# Minibinder design against a Peregrinibacteria TNase-like protein

The target was a TNase-like domain-containing protein from unclassified Candidatus Peregrinibacteria.

Target sequence: MKHPVYVLLLFALGGCSASSMPLSRHEQFIPETATVHRIIDGDTLEVVLFDGSEETVRIIGIDTPEYKECYFEEATEYLQLLISDKNIVLQEQPGDDRDKYERLLRYIHIDGIDIGLQLITDGYARNYPWFDHPRVEQYSTLENRAKQLGLGLWSECEE

Starting binder: QISKKIKKIIEKIYLKLLKIRQKKLKYFFKKIKKNGGNKKFIKIAKILIKIFQKIQKIFEKLLQ

Modelled complex:
Amino acid sequence: MKHPVYVLLLFALGGCSASSMPLSRHEQFIPETATVHRIIDGDTLEVVLFDGSEETVRIIGIDTPEYKECYFEEATEYLQLLISDKNIVLQEQPGDDRDKYERLLRYIHIDGIDIGLQLITDGYARNYPWFDHPRVEQYSTLENRAKQLGLGLWSECEE
Amino acid sequence: QISKKIKKIIEKIYLKLLKIRQKKLKYFFKKIKKNGGNKKFIKIAKILIKIFQKIQKIFEKLLQ
């Protein structure tokens, strides 16, 4: 009869640890979706995540015209047309989750379509290869094609 | 499995479709601005974008 208390304590500890693990794994496999709150410009937007938190997203691999630059309004309007009133899928890249301004670094998808790539394809954004991101070669190829075809900013804006 | 010659023809057609898409997008942006963001023109533009994106997916599969 030396340790009846130890037997009860061991059962209690064992039972608690077994029940705490499974719930967190479901959250790890849920795709990151968000609703669009506000479009700032063609490569930057504010979103509300599924947990209700507000975040600023910087779209990976693209550089759209800034305020006062040629095609700024067109790039902003095209992004708004593509993503407004929709749930979007945010996809991270290996490496940094956020930039130095604490913005989320994400690719954005709707119905399996890369929205940043769409802006490049149609001449609303430049490739931003300074990021060594997994899609940089694809983005560069499609930028060169948009240049050759004179799409969007590549024909409407002087360089 | 598509031959190199046929892929070049498909690519030429796709590049022409991209130019047509550009002209249509410019047209609808002008109409949206002229009509104060009228919801009917925005809805038509969104439908057009969905059609172009479906066509784009088909061509990208054929050309990969």
């Amino acid at each position: 009869m030396k340790h009846p208390v130890y037997v009860l304590l061991l059962f209690a500890l064992g039972g608690c640890s077994a029940s705490s693990m499974p719930l967190s794994r479901h959250e790890q496999f849920i795709p990151e979706t968000a609703t669009v709150h506000r479009i700032i410009d063609g490569d930057t937007l504010e979103v509300v995540l599924f947990d209700g938190s507000e975040e600023t997203v910087r779209i990976i691999g693209i550089d759209t015209p800034e305020y006062k630059e040629c095609y700024f309004e067109e790039a902003t309007e095209y992004l708004q047309l593509l993503i407004s009133d929709k749930n979007i899928v945010l996809q991270e890249q290996p490496g940094d989750d956020r930039d130095k301004y604490e913005r989320l670094l994400r690719y954005i998808h709707i119905d399996g379509i890369d929205i940043g790539l769409q802006l490049i394809t149609d001449g609303y954004a430049r490739n931003y290869p300074w990021f060594d991101h997994p899609r940089v070669e694809q983005y560069s190829t499609l930028e060169n094609r948009a240049k050759q075809l004179g799409l969007g900013l590549w024909s409407e804006c002087e360089e | 499995q598509i031959s190199k010659k046929i892929k070049k023809i498909i690519e030429k057609i796709y590049l022409k479709l991209l130019k047509i898409r550009q002209k249509k997008l410019k047209y609808f942006f002008k109409k949206i601005k002229k009509n104060g963001g009228n919801k009917k023109f925005i809805k038509i533009a969104k439908i057009l974008i969905k059609i172009f994106q479906k066509i784009q997916k088909i061509f990208e599969k054929l050309l990969q």

All structures and binding effects below were computed, not measured, and experiments might show otherwise.

## The target's L149, G152 and D85 regions

In round 1, the binder substitutions Y14Q+L15I+K46Q were predicted to impair binding severely. Q14 gained a hydrogen bond to target R145, while I15 kept leucine's contact with target L149 but not with R145. K46 had lain against target L81, hydrogen-bonded to S84 and formed a salt bridge with D85; glutamine engaged only L81. Binder Q22 and Q56 also lost hydrogen bonds. With the substitutions combined, none could be blamed alone.

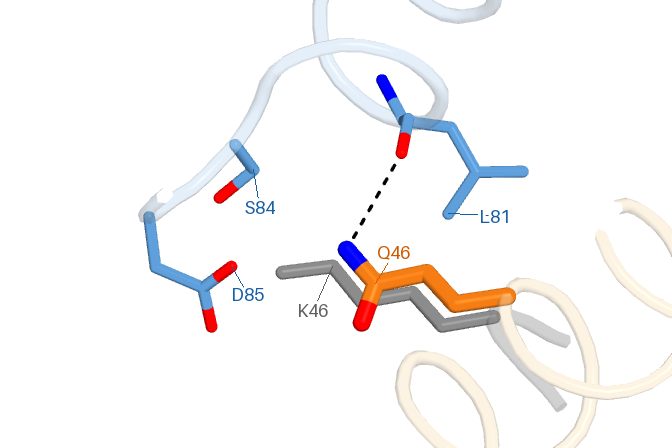
K46Q near target L81, S84 and D85, with the old side chain in gray, the new one in orange and target residues in blue. Here and below, any dashes link polar atoms that lie close in one sampled model; the text counts only contacts that most of the models share.

Round 2, Q22F, was computed to be strongly unfavorable. In the parent, still the starting design, Q22 on helix 1 touched target L151 and hydrogen-bonded to the backbone of D122 and G152. The variant could not be placed reliably on the target. A phenyl ring cannot make those bonds and was probably too bulky for the site.

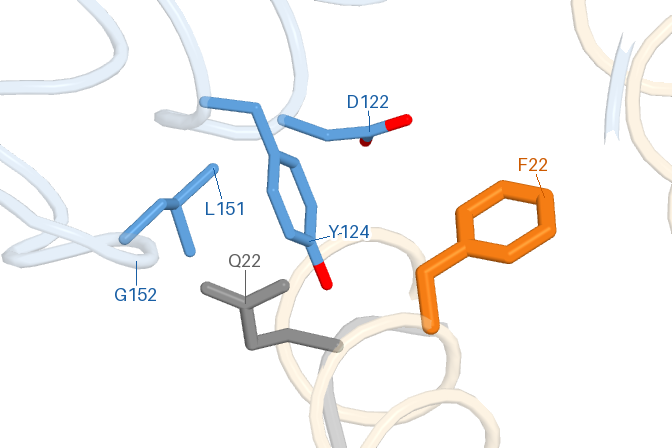
Q22F laid onto the parent's pose, near target D122, Y124, L151 and G152.

K46F, in round 3, was also predicted to impair binding greatly. This helix 2 position gave up its contacts with target L81, S84 and D85, and the ring rested against target K86 instead. On helix 1, K19, Q22 and K26 lost contacts too, suggesting that the lysine had helped to seat the whole binder.

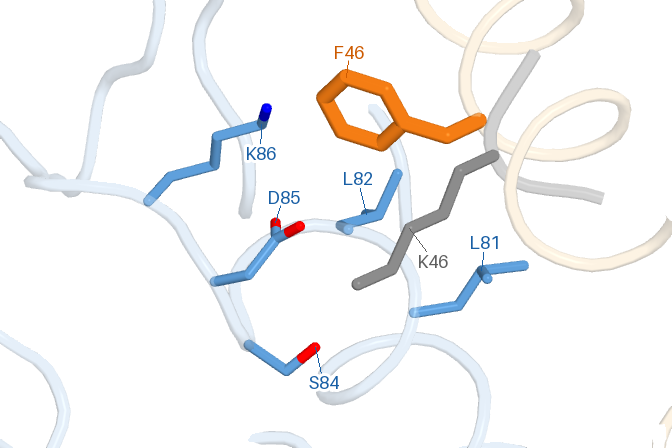
K46F beside target L81, S84, D85 and K86.

Round 4 combined L15I+K19W+Q56Y and was computed to be highly unfavorable. The parent's L15 and K19 had both leaned on target L149, and Q56 had hydrogen-bonded to target Q118. The large aromatic replacements may have crowded the interface, but the model found no dependable binding arrangement, so the cause stayed open.

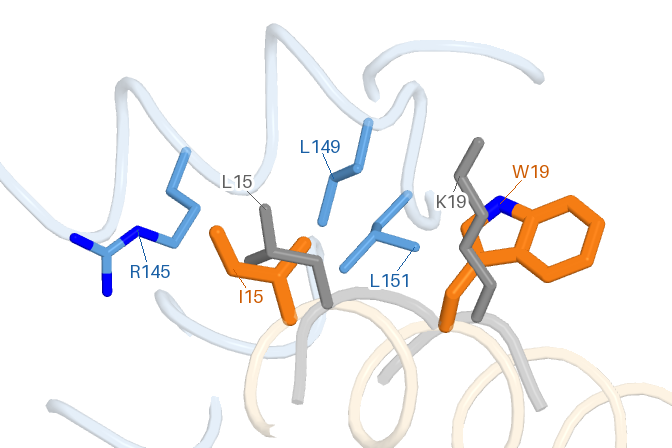
L15I and K19W near target R145, L149 and L151.

For L18I+K19M+I42L in round 5, the prediction was again a large impairment of binding. L18 had rested against target R145 and L149, whereas I18 only grazed the surface, and binder L15 lost L149 too. M19 reached target L151 as well as L149, and position 42 stayed marginal. Isoleucine, which branches close to the backbone, may have lacked leucine's reach, though it was not tested alone.

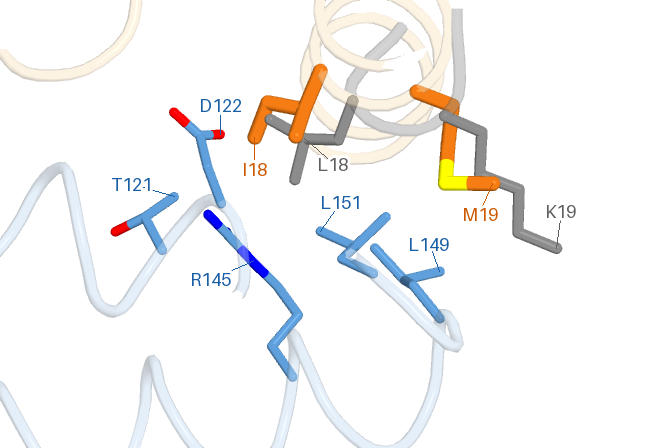
L18I and K19M near target D122, R145, L149 and L151.

Round 6, Q22N, was predicted to improve binding. Asparagine kept the contact with target L151 and the hydrogen bond to the G152 backbone, but not the bond to D122. Binder L25 gained target Y124, binder I49 traded target L82 for Y78, and binder K33 lost its salt bridge with E77. The shorter side chain may have let the helices settle more comfortably against the tyrosines. This variant became the parent.

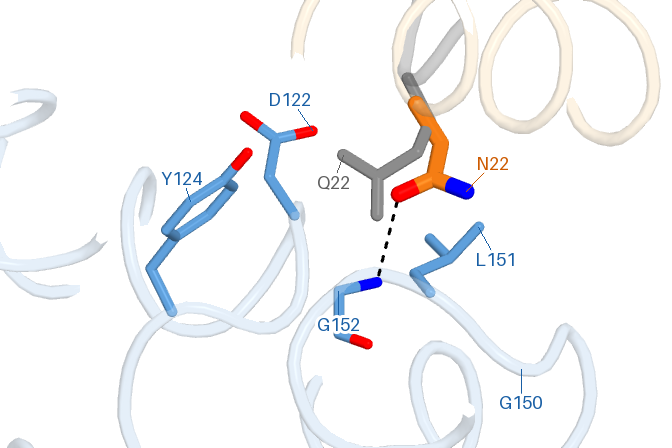
Q22N among target D122, Y124, L151 and G152.

Round 7 tested K46Q alone, and it was computed to be strongly unfavorable. Glutamine hydrogen-bonded to the backbone of target L81 and S84, but the D85 salt bridge was gone. Despite some gains elsewhere, binder L15, K19 and N22 lost contacts. Since neither neutral replacement had served here, the positive charge was probably important, and K46Q might have sufficed to explain round 1.

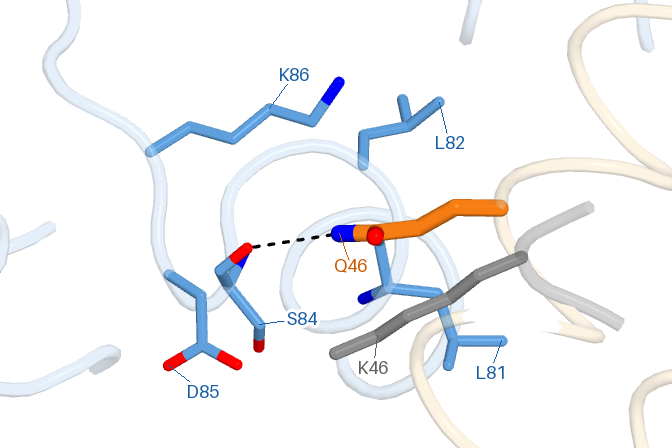
K46Q next to target L81, S84 and D85.

## The surface around target Y78 and its flanks

In round 8, L15I+F28W+I49L was predicted to impair binding sharply, leaving the position of the binder uncertain. I49 had covered target Y78 and L81, L15 had met R145 and L149, and F28 had made no lasting contact. Every variant carrying L15I had fared badly, but always alongside other substitutions, so it remained only a suspect.

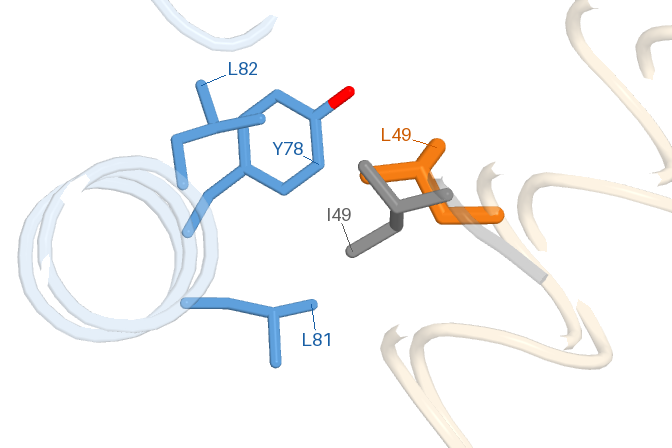
I49L near target Y78, L81 and L82.

N22R+L25M+Q53N, round 9, was computed to be very unfavorable and likewise gave no trustworthy complex. It altered the residues facing target L151 and G152 (N22), Y78 and Y124 (L25), and I113 (Q53). A long arginine at position 22 may have been too large, as suspected for phenylalanine, but the other substitutions could also have contributed.

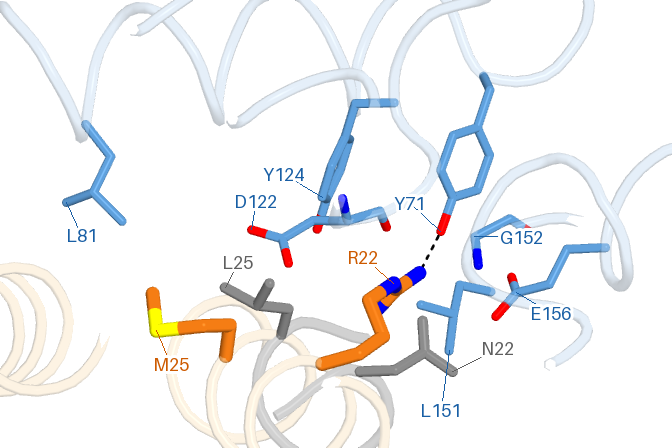
N22R and L25M near target D122, Y124, L151 and G152.

Round 10, K19R, left predicted binding essentially unchanged and was not kept. Both side chains lay against target L149, presumably through their hydrocarbon stems, so the kind of charged tip mattered little.

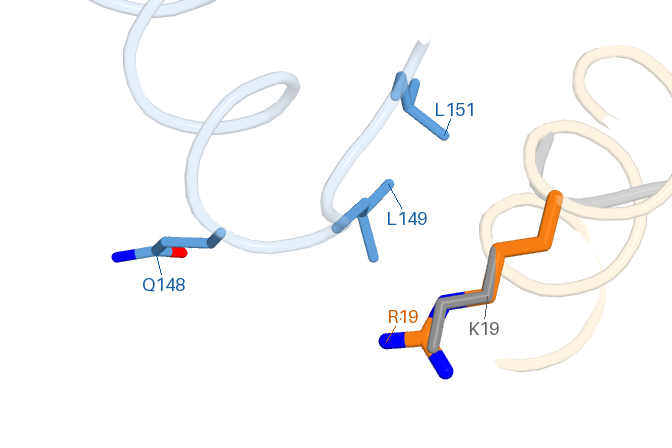
K19R beside target Q148, L149 and L151.

With L25K in round 11, binding was predicted to be severely impaired. Leucine had nestled against target Y78 and Y124, and with lysine no reliable placement emerged. The likely reason was the cost of burying a charge between helix 1 and these aromatic rings, even with the acidic target D122 nearby.

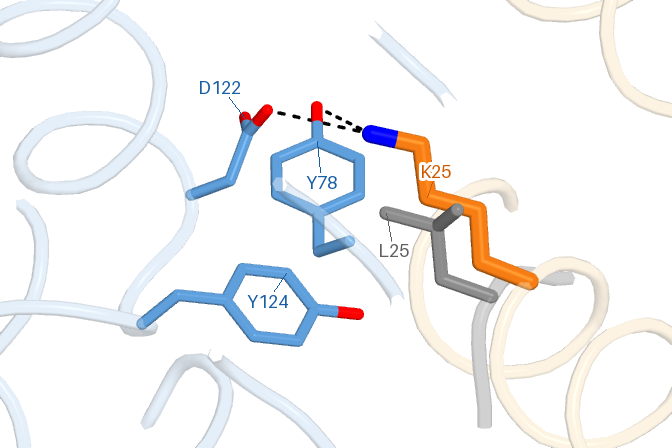
L25K near target Y78, D122 and Y124.

Round 12, F29I, was computed to be favorable. Isoleucine kept the ring's contacts with target E74, E77, Y78 and Y124 and gave up L81. Binder I32 now reached E77 and L81, and N22 gained a hydrogen bond to the D122 backbone, although L25 lost Y124. A smaller hydrophobic side chain plausibly let helix 1 sit closer. F29I joined Q22N in the parent.

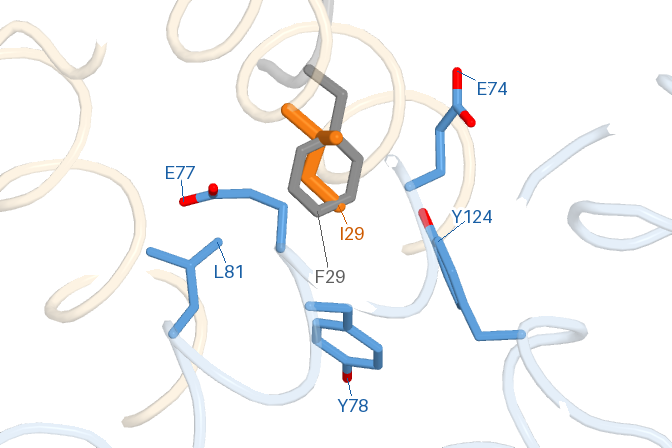
F29I against target E74, E77, Y78, L81 and Y124.

L25V, in round 13, was computed to be roughly neutral and was dropped. Leucine in this parent touched target Y78 and D122, while valine touched Y78 and Y124. Binder I32 lost E77, and Q56 lost its hydrogen bond to Q118. Set beside L25K, this suggested that nonpolar character mattered more here than exact size.

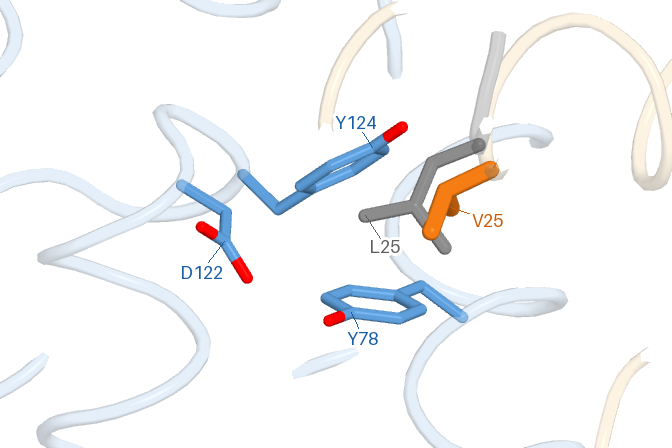
L25V near target Y78, D122 and Y124.

Round 14, K19Y+L25I+K26R, made no clear difference to predicted binding. R26 kept lysine's salt bridge with target E156 and added one with E74, plus a hydrogen bond to Y71. Y19, however, only brushed target L149 and L151. I25 behaved like valine, and the same I32 and Q56 contacts disappeared. Gains and losses may have canceled, and the parent stayed.

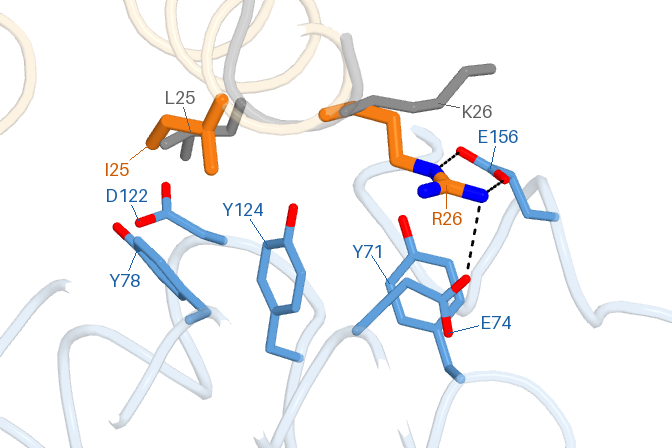
K26R and L25I near target Y71, E74, Y78, Y124 and E156.

## The target's D122 region and the E73 and I113 edges

R21K, in round 15, was predicted neither to improve nor to impair binding appreciably. Lysine preserved arginine's salt bridge with target D122 and also lay against that residue. Either basic side chain appeared to suit the site, and the parent kept arginine.

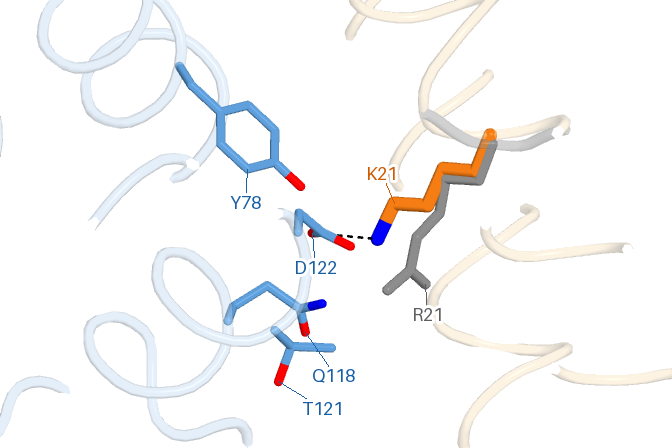
R21K near target Y78, Q118, T121 and D122.

Round 16 introduced K19I+K33L+Q53L, which was predicted to improve binding. I19 kept the contact with target L149. K33 had formed salt bridges with target E73 and E74; L33 instead lay along E73, E74 and E77, presumably against the nonpolar parts of these glutamates. L53 retained target I113 and added Q118. Elsewhere, binder L18 gained R145, I29 gained L81, and R21 hydrogen-bonded to Q118. Broader hydrophobic coverage was a plausible explanation, though no single substitution could be credited. All three entered the parent.

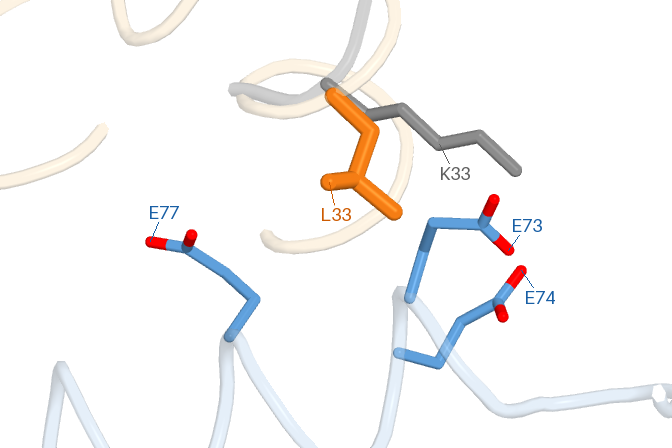
K33L alongside target E73, E74 and E77.

In round 17, N22G was computed to be about neutral and was not adopted. Asparagine had touched target L151 and hydrogen-bonded to the D122 and G152 backbone, while glycine made no persistent contact. Those interactions thus seemed dispensable in this parent. Together with the gain from Q22N and the loss from Q22F, this suggested that avoiding bulk mattered more than hydrogen bonding.

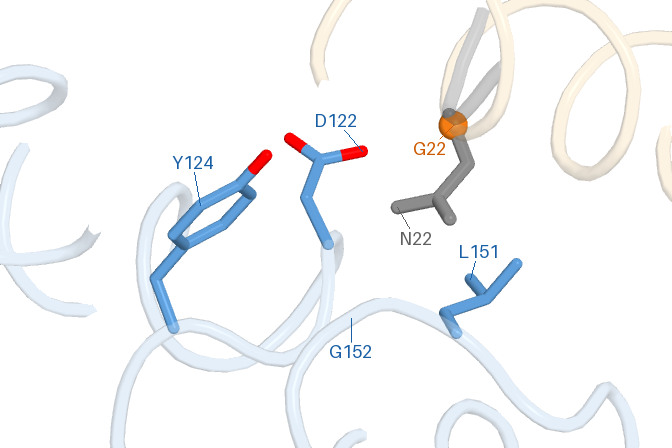
N22G near target D122, Y124, L151 and G152.

Round 18, R21F, also left predicted binding about where it was, and the parent was retained. The salt bridge with target D122 and the hydrogen bond to Q118 vanished, and the ring only skimmed Y78 and D122. Binder L18 shifted from target R145 and L149 to L151, and L25 from D122 to Y124. The contacts did not clearly explain why these losses cost so little.

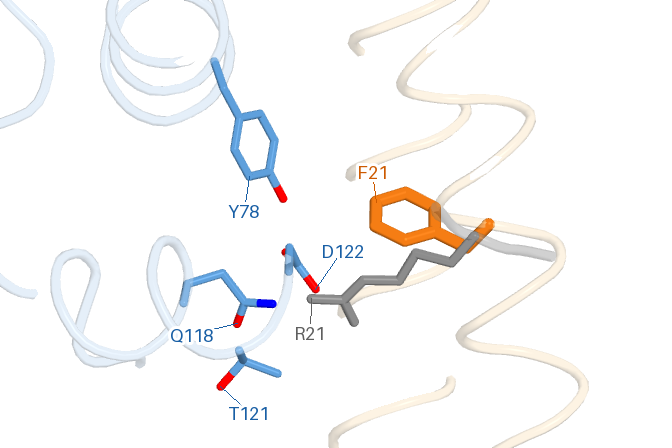
R21F near target Y78, Q118, T121 and D122.

## The whole interface

The best design came from round 16 and carried K19I+Q22N+F29I+K33L+Q53L. It was predicted to bind far better than the starting design, with a confidently modelled interface.

Final binder: QISKKIKKIIEKIYLKLLIIRNKKLKYFIKKILKNGGNKKFIKIAKILIKIFLKIQKIFEKLLQ

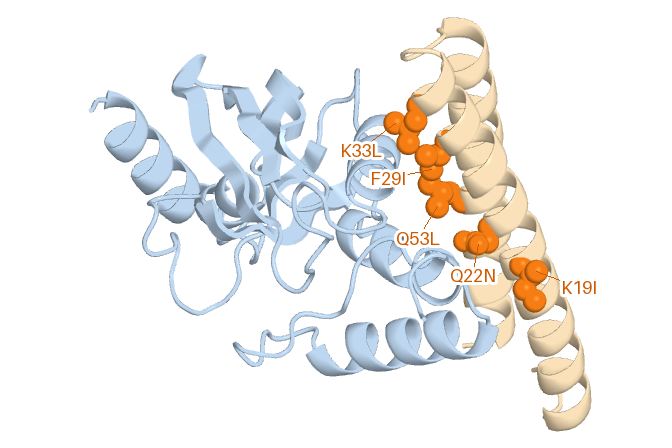
The final complex, with the target in pale blue, the binder in pale orange and the side chains that differ from the start as orange spheres.

The predictions favored a hydrophobic center over target Y78, L81 and Y124, supplied by binder L25, I29, I32, A45 and I49. Position 25 accepted leucine, valine or, in a combination, isoleucine, but not lysine. Position 29 did better with isoleucine than phenylalanine. Around this center, aliphatic side chains were favored as a set: I19 at target L149, L33 along the E73, E74 and E77 stretch, and L53 at I113 and Q118. Binder L15 and L18, by target R145 and L149, seemed safest left as leucines, although neither was varied alone.

Among polar contacts, the predictions most clearly favored binder K46 facing target S84 and D85, where both neutral replacements were costly. Binder position 22, against the target's L151 and G152 loop, called for a small residue such as asparagine or glycine. Binder K26 paired with target E156 and Q56 with Q118, but neither was tested in isolation, and the salt bridge from binder R21 to target D122 appeared dispensable. The main things to avoid were bulk at position 22, a buried charge at 25 and loss of the positive charge at 46.